Engineer: The target is an acylphosphatase from Bacillaceae: MGIGLWKEVIDVKRYHAIVSGRVQGVGFRFQAQMNAQTHDLTGWVRNKSNGDVELEIQGDPKNIETFFESLHTLRFPAKIKHIEQNEKEPLPHEKKFVIYH

The starting binder is a nanobody, numbered sequentially along its chain: QVQLVESGGRLVQTGGSLRLSCAASGDISSILSMGWFRQAPGKEREFVAAIFQFTDKAYYADSVAGRFTISRDNAKNTVALQMNSLKPEDTAIYYCAASRSFTIPGEYNYWGQGTQVTVSS

Predicted structure:
Amino acid sequence: MGIGLWKEVIDVKRYHAIVSGRVQGVGFRFQAQMNAQTHDLTGWVRNKSNGDVELEIQGDPKNIETFFESLHTLRFPAKIKHIEQNEKEPLPHEKKFVIYH
Amino acid sequence: QVQLVESGGRLVQTGGSLRLSCAASGDISSILSMGWFRQAPGKEREFVAAIFQFTDKAYYADSVAGRFTISRDNAKNTVALQMNSLKPEDTAIYYCAASRSFTIPGEYNYWGQGTQVTVSS
């Protein structure tokens, strides 16, 4: 039982991202929420008025890479053309990944 | 603000092996993936391989899968491309590239000058 006491310190990162393409009205925000939950990530996602999707995502950077990779497997007609992202300071005490409207 | 320097390109015979290296310097903290592209005479530049910063997950073009291996050395901020079972059609200028994006295969923001690989019959 000692193995559980020596967990690595997890480096927590946060990114803000704008996702462009055919990403509204195609289940993207729901899929993002499911993917974030699967990978133990917190943050939020919302539609922008210009047709893009905006999100922030926080957690273990390995899981964040996997999150973005999984978004590229969305079913037709969803299609990501571009992701513009920037690193941000992590937020303390964030517990969920939520869809904002 | 990121510089990429390739090395290791040379002439080899069909069936031979070659290892390319790419060293990254400058403002490298923003790099999320590095990879290799190639351009043969008269052809468009094509994706060869890429590796991600945090998972070390690697991706390969179908034409090189099983023959080429990309790897990272985190301590030296380098990536390497081990090329085995080389064929004349692998002859090309090989470019190292780096991306600040999670887009796959990615938008590559930085490019090296290239290193020539020539595979003789």

Analyst: All structures and mutation outcomes here are computed predictions, not measurements.

Engineer: What does S101G do in the binder's CDR3?

Analyst: S101 hydrogen-bonds to the backbone of target I83. Computed binding goes down with glycine. The mutant has no reliable placement, so losing that bond is only a possible cause.

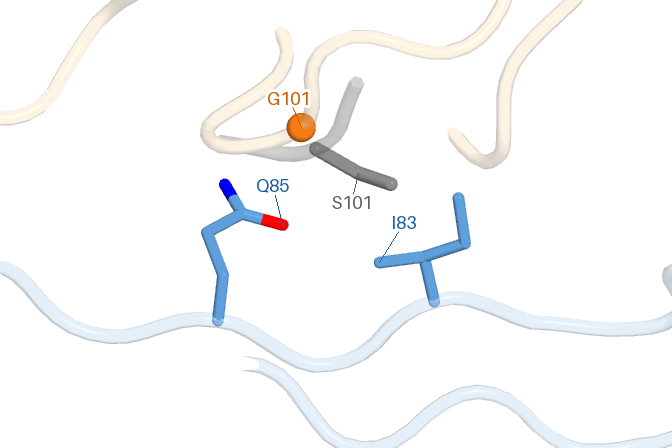
S101G near target I83 and Q85, with the old side chain gray, the new orange and target residues blue. Dashes in these pictures mark polar contacts in a single prediction; the text goes by what most predictions agree on, which may be fewer bonds.

Engineer: What about Q53R with D56S, in CDR2?

Analyst: The Q53 backbone hydrogen-bonds to target E65, while D56 has no consistent partner. The calculation favors the pair, which becomes the working design. R53 keeps the bond, and S56 grazes E65. A more positive loop may suit this acidic helix, but neither mutation can be credited alone.

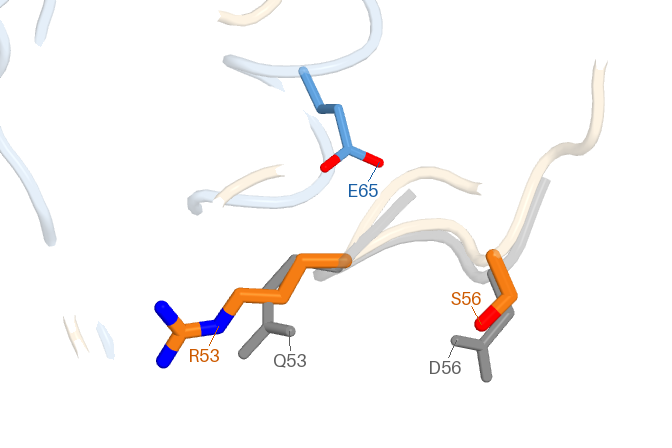
Q53R and D56S beside target E65.

Engineer: And F54R on top of that?

Analyst: F54 rests against target K13, P61, K62 and E65, its backbone bonded to E65. Computed binding is about level, so phenylalanine stays. Arginine makes a salt bridge to E65, but the binder shifts, and its R53 and T55 lose hydrogen bonds to that glutamate. The gains and losses may cancel.

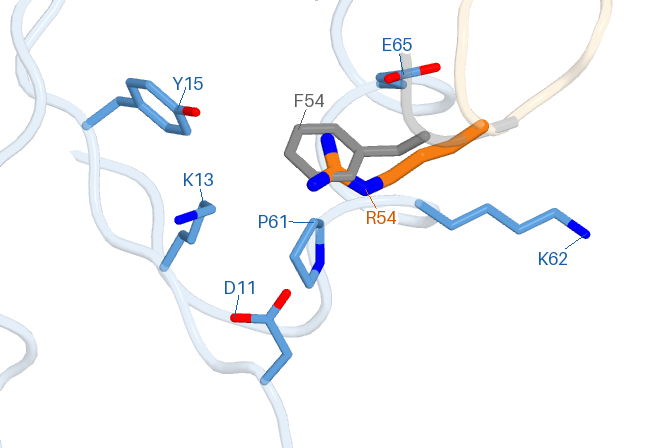
F54R among target K13, P61, K62 and E65.

Engineer: How does R53F fare?

Analyst: R53 holds target E65 through its backbone. This mutant is disfavored by the calculation. The binder moves and F53 only brushes E65, suggesting that a side chain can matter even where the backbone makes the bond.

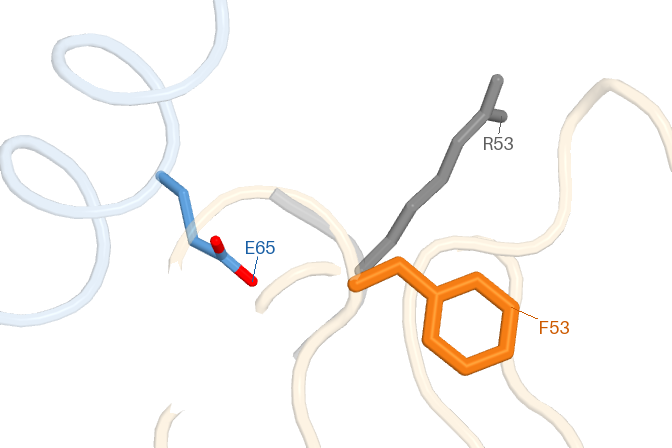
R53F next to target E65.

Engineer: What happens with T55F and S56T together?

Analyst: T55 lies against target K62 and E65, bonding to E65 through both backbone and hydroxyl; S56 just reaches E65. Computed binding drops steeply. No dependable arrangement emerges, and the effects of the mutations cannot be separated.

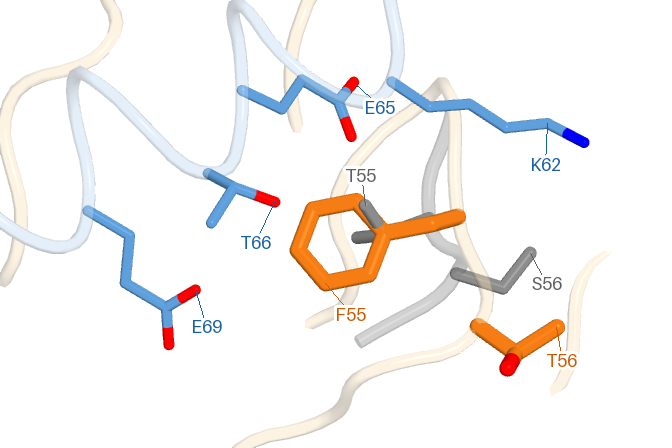
T55F and S56T with target K62, E65, T66 and E69.

Engineer: And T55H alone?

Analyst: That replaces the same threonine at target E65, and the calculation strongly disfavors it. The placement is again uncertain. Threonine's compact shape and hydroxyl probably fit the carboxylate in a way a ring cannot.

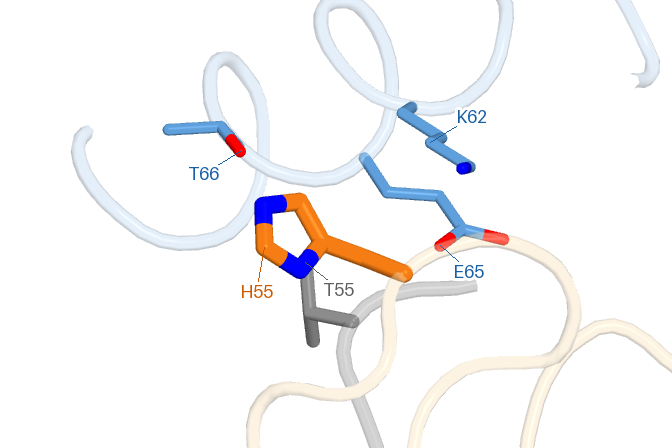
T55H with target K62, E65 and T66.

Engineer: What does P105R do in CDR3?

Analyst: P105 has no lasting contact with the target. Computed binding goes up sharply, making this the working design. Arginine has no steady partner either, but the binder repositions: its F52 meets target E69, and its S101 settles against target I83 and Q85. Binder Y59 and R100 lose hydrogen bonds to E69 and Q85, respectively. Removing proline may free the loop, or the charge may help; direct contacts don't explain it.

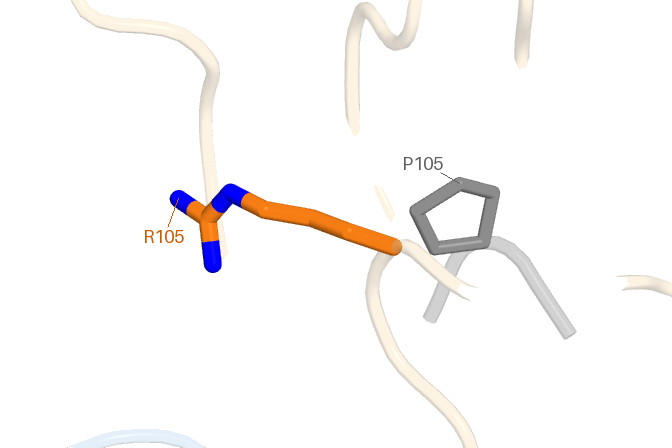
P105R, with no target residue near enough to draw.

Engineer: How about L32F in CDR1?

Analyst: L32 leans on target Y15. The mutation brings a large fall in computed binding. Phenylalanine still meets Y15, but binder F54 loses target K13, and binder I104 loses its packing and backbone bond with target H72. The extra bulk may pry other parts of the interface apart.

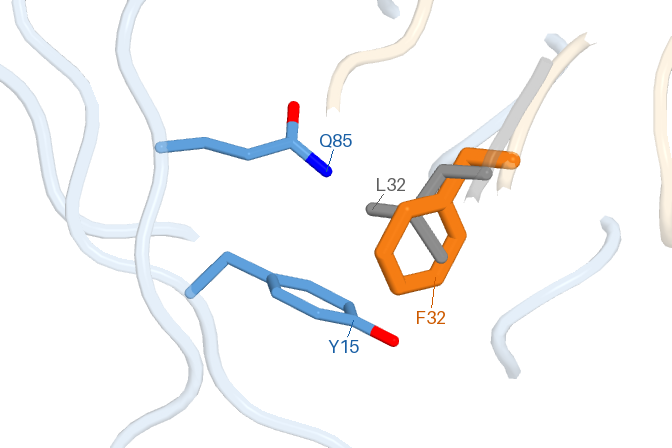
L32F near target Y15 and Q85.

Engineer: And K57H in CDR2?

Analyst: K57 forms a salt bridge with target E69. Computed binding hardly changes, and lysine is kept. Histidine only skims E69, but binder Y59 regains its bond there, perhaps compensating.

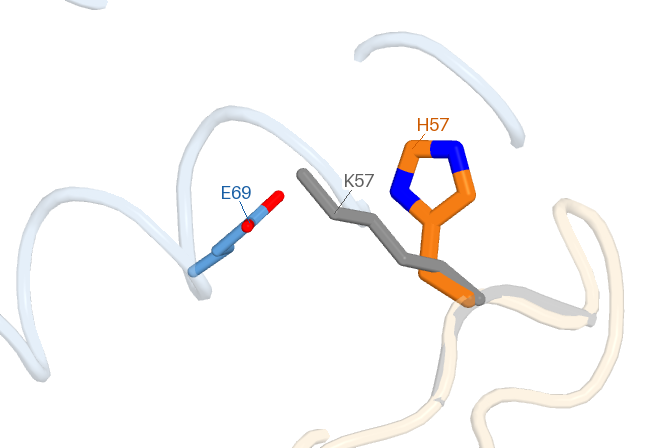
K57H beside target E69.

Engineer: What comes of S101L?

Analyst: S101 now sits against target I83 and Q85, still bonded to the I83 backbone. Leucine is heavily disfavored by the calculation. It retains only Q85, while binder I104 loses target H72 and binder E107 loses its backbone pairing with target K81. A larger side chain seems to displace the loop.

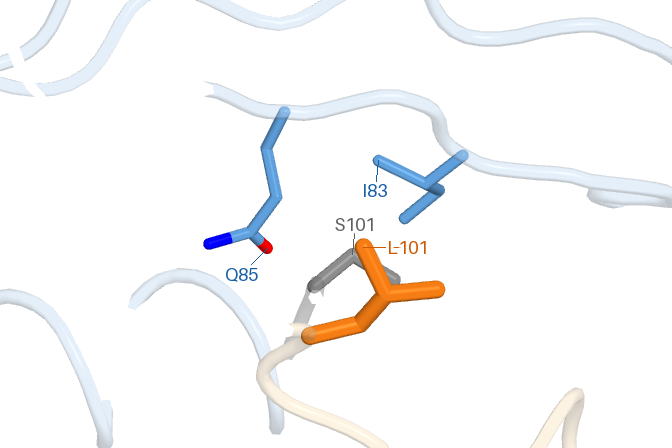
S101L with target I83 and Q85.

Engineer: And S101Y?

Analyst: The same serine, bonded to target I83, is replaced, and computed binding goes down. Tyrosine reaches target H82, E84 and Q85 and hydrogen-bonds to E84, yet the same links to H72 and K81 break. Its new contacts may only partly repay the cost of its size.

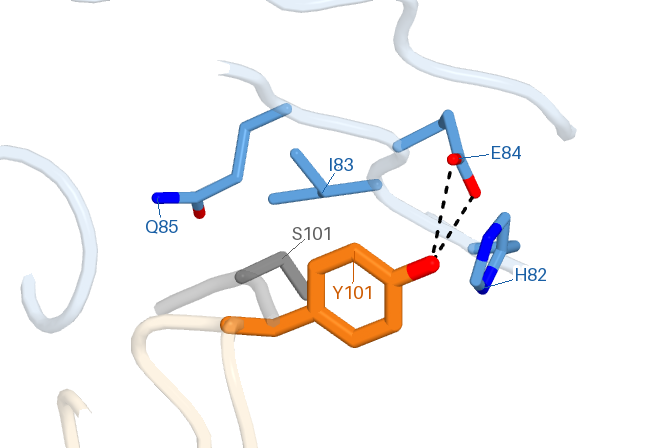
S101Y along target H82, I83, E84 and Q85.

Engineer: What about reversing a charge with E107R?

Analyst: E107 lies against target K81, backbone bonded to backbone. The calculation disfavors the reversal. Arginine rests on target H82 instead, and binder I104 loses its bond to target H72. Repulsion from the lysine could be unsettling the pairing with this strand.

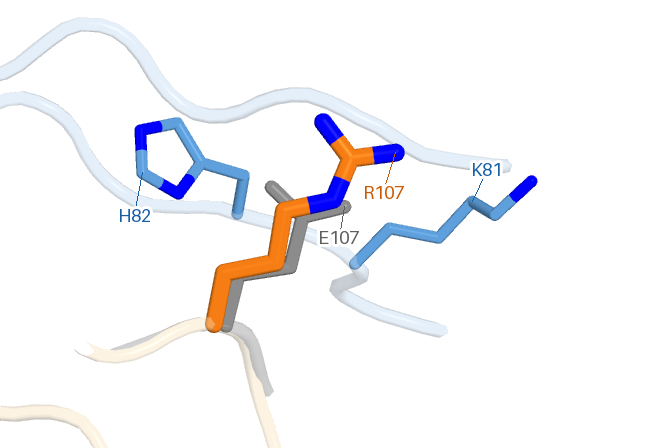
E107R near target K81 and H82.

Engineer: Next door, what does G106M do?

Analyst: G106 makes faint contact with target I80 and K81. Computed binding falls a long way. Methionine takes the place of binder E107 against K81, and the backbone bonds from binder E107 and I104 disappear. Glycine probably allows the close approach or turn they need.

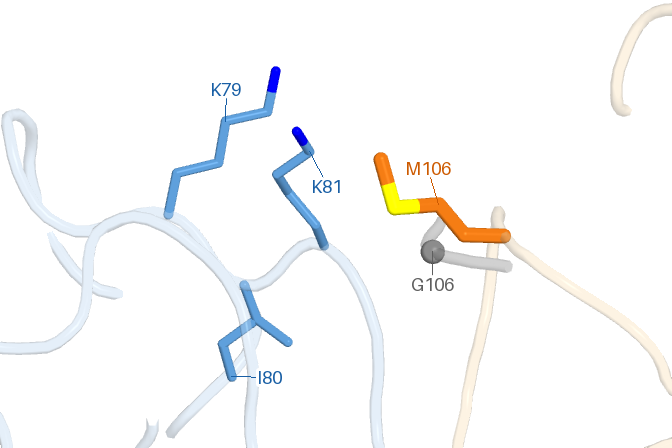
G106M beside target K79, I80 and K81.

Engineer: And T103H?

Analyst: T103 is only lightly in touch with target H72 and I83. Histidine is strongly disfavored in the calculation. It presses against both, plus target I80 and K81, but binder L32 and S101 lose their packing. Filling this space apparently costs the fit elsewhere.

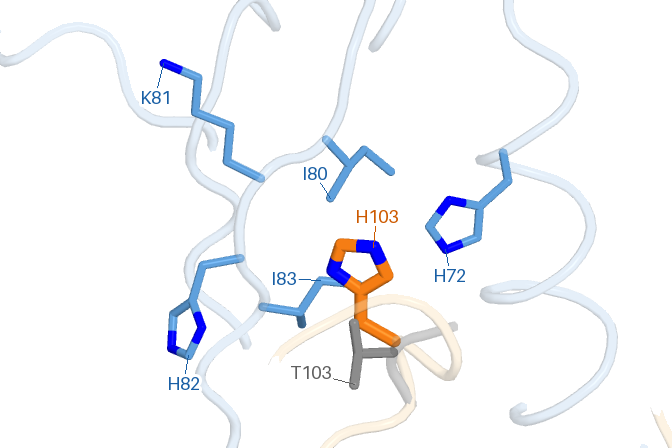
T103H among target H72, I80, K81, H82 and I83.

Engineer: What does S101G do in the present working design?

Analyst: Serine has its bond to target I83 and its packing against I83 and Q85. This time computed binding goes up, and glycine is carried forward. It scarcely meets the target, but binder L32 gains contact with target Q85, binder R100 with target E84, and binder Y59 bonds to target E69. Binder F102 loses target Y15. Since the same mutation was disfavored at the start, the intervening changes may have seated the loop where less bulk lets its neighbors close in.

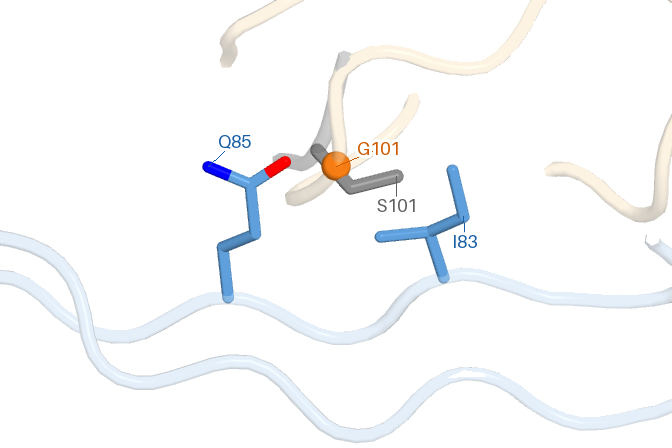
S101G next to target I83 and Q85.

Engineer: How does F52E fare in CDR2?

Analyst: F52 lies across target E65 and E69. Computed binding plunges. The mutant cannot be placed with confidence, though repulsion between the new carboxylate and those glutamates is a plausible cause.

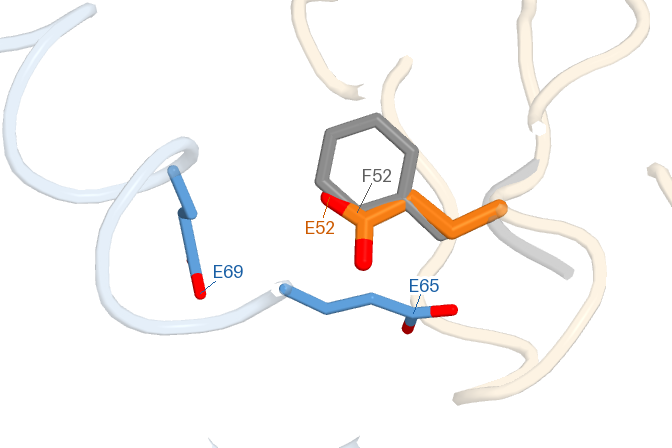
F52E overlaid on the earlier design's pose, with target E65 and E69.

Engineer: And K57H combined with R100T?

Analyst: K57 forms its salt bridge with target E69; R100 forms one with target E84 and pairs with the backbone of target Q85. The calculation strongly disfavors this mutant. H57 merely brushes E69, as T100 does Q85, and binder E107 and N109 lose bonds to target H82 and E84. K57H was about neutral earlier, which points toward R100T, although the background differed.

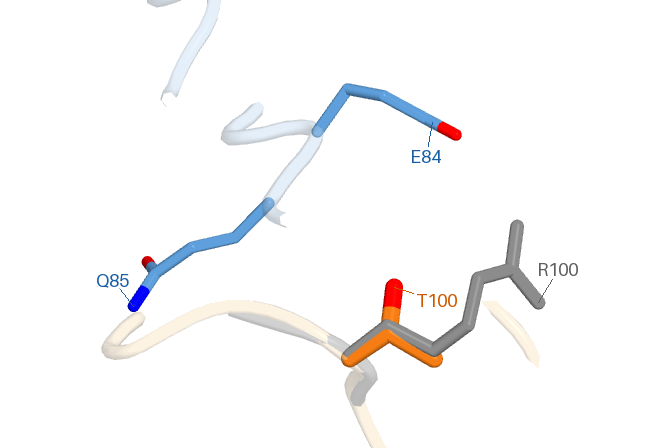
R100T near target E84 and Q85.

Engineer: What about F54K with T103M?

Analyst: F54 contacts target K13, P61 and E65, while T103 grazes target H72 and I83. Computed binding goes down. Lysine trades K13 for a salt bridge with target D11, and methionine nestles against target H72, I80, H82 and I83. These contacts don't explain the decline, and neither mutation can be blamed alone.

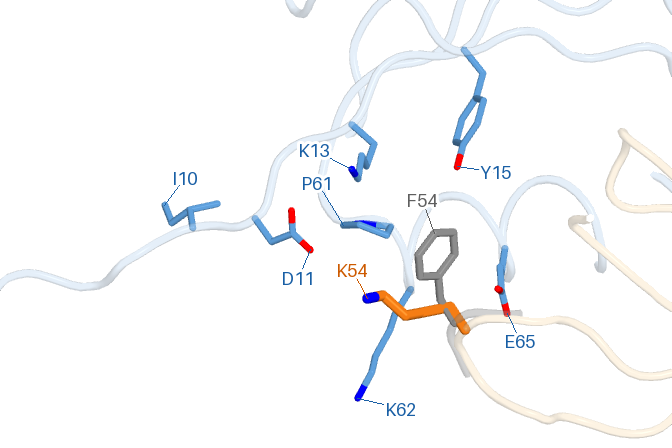
F54K among target D11, K13, P61 and E65.

Engineer: Which design comes out best overall?

Analyst: The one carrying Q53R, D56S, S101G and P105R, with computed binding far above the start: QVQLVESGGRLVQTGGSLRLSCAASGDISSILSMGWFRQAPGKEREFVAAIFRFTSKAYYADSVAGRFTISRDNAKNTVALQMNSLKPEDTAIYYCAASRGFTIRGEYNYWGQGTQVTVSS

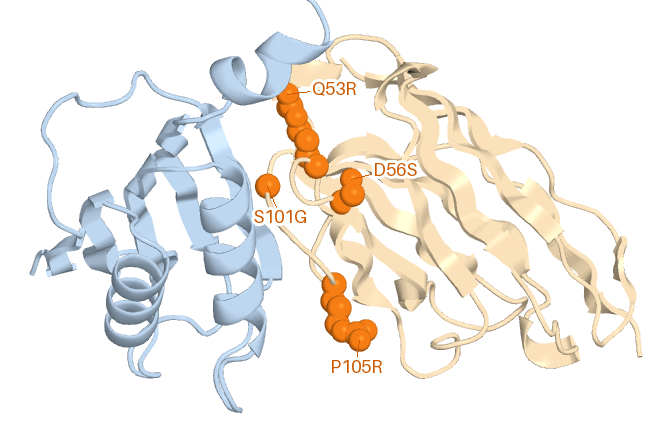
The whole final complex, target pale blue and binder pale orange, with side chains that differ from the start as orange spheres.

Engineer: So what does this target want from a binder?

Analyst: At the target's acidic helix, the predictions favor a CDR2 that offers hydrogen bonds and avoids negative charge. Target E65 accepts bonds from the backbone of binder residues 53 to 55 and from the small hydroxyl side chain of T55, which a ring should not replace. Binder F52 and F54 supply aromatic packing, while K57 and Y59 engage target E69. Added positive charge is no automatic gain, as binder position 54 shows.

Hydrophobic residues cover the neighboring surface: binder F102 against target I64 and F68, binder I104 against target H72, and binder L32 against target Y15. Along the target strand from K81 to Q85, the predictions favor backbone pairing backed by complementary charges, with binder E107 at K81 and binder R100 at E84.

They also favor arginine over proline at binder position 105, and small residues at 101, 103 and 106, with glycine at 101 helping only in the later background. Extra bulk at those small positions or at 32 is disfavored, probably because whatever it adds locally disturbs contacts elsewhere.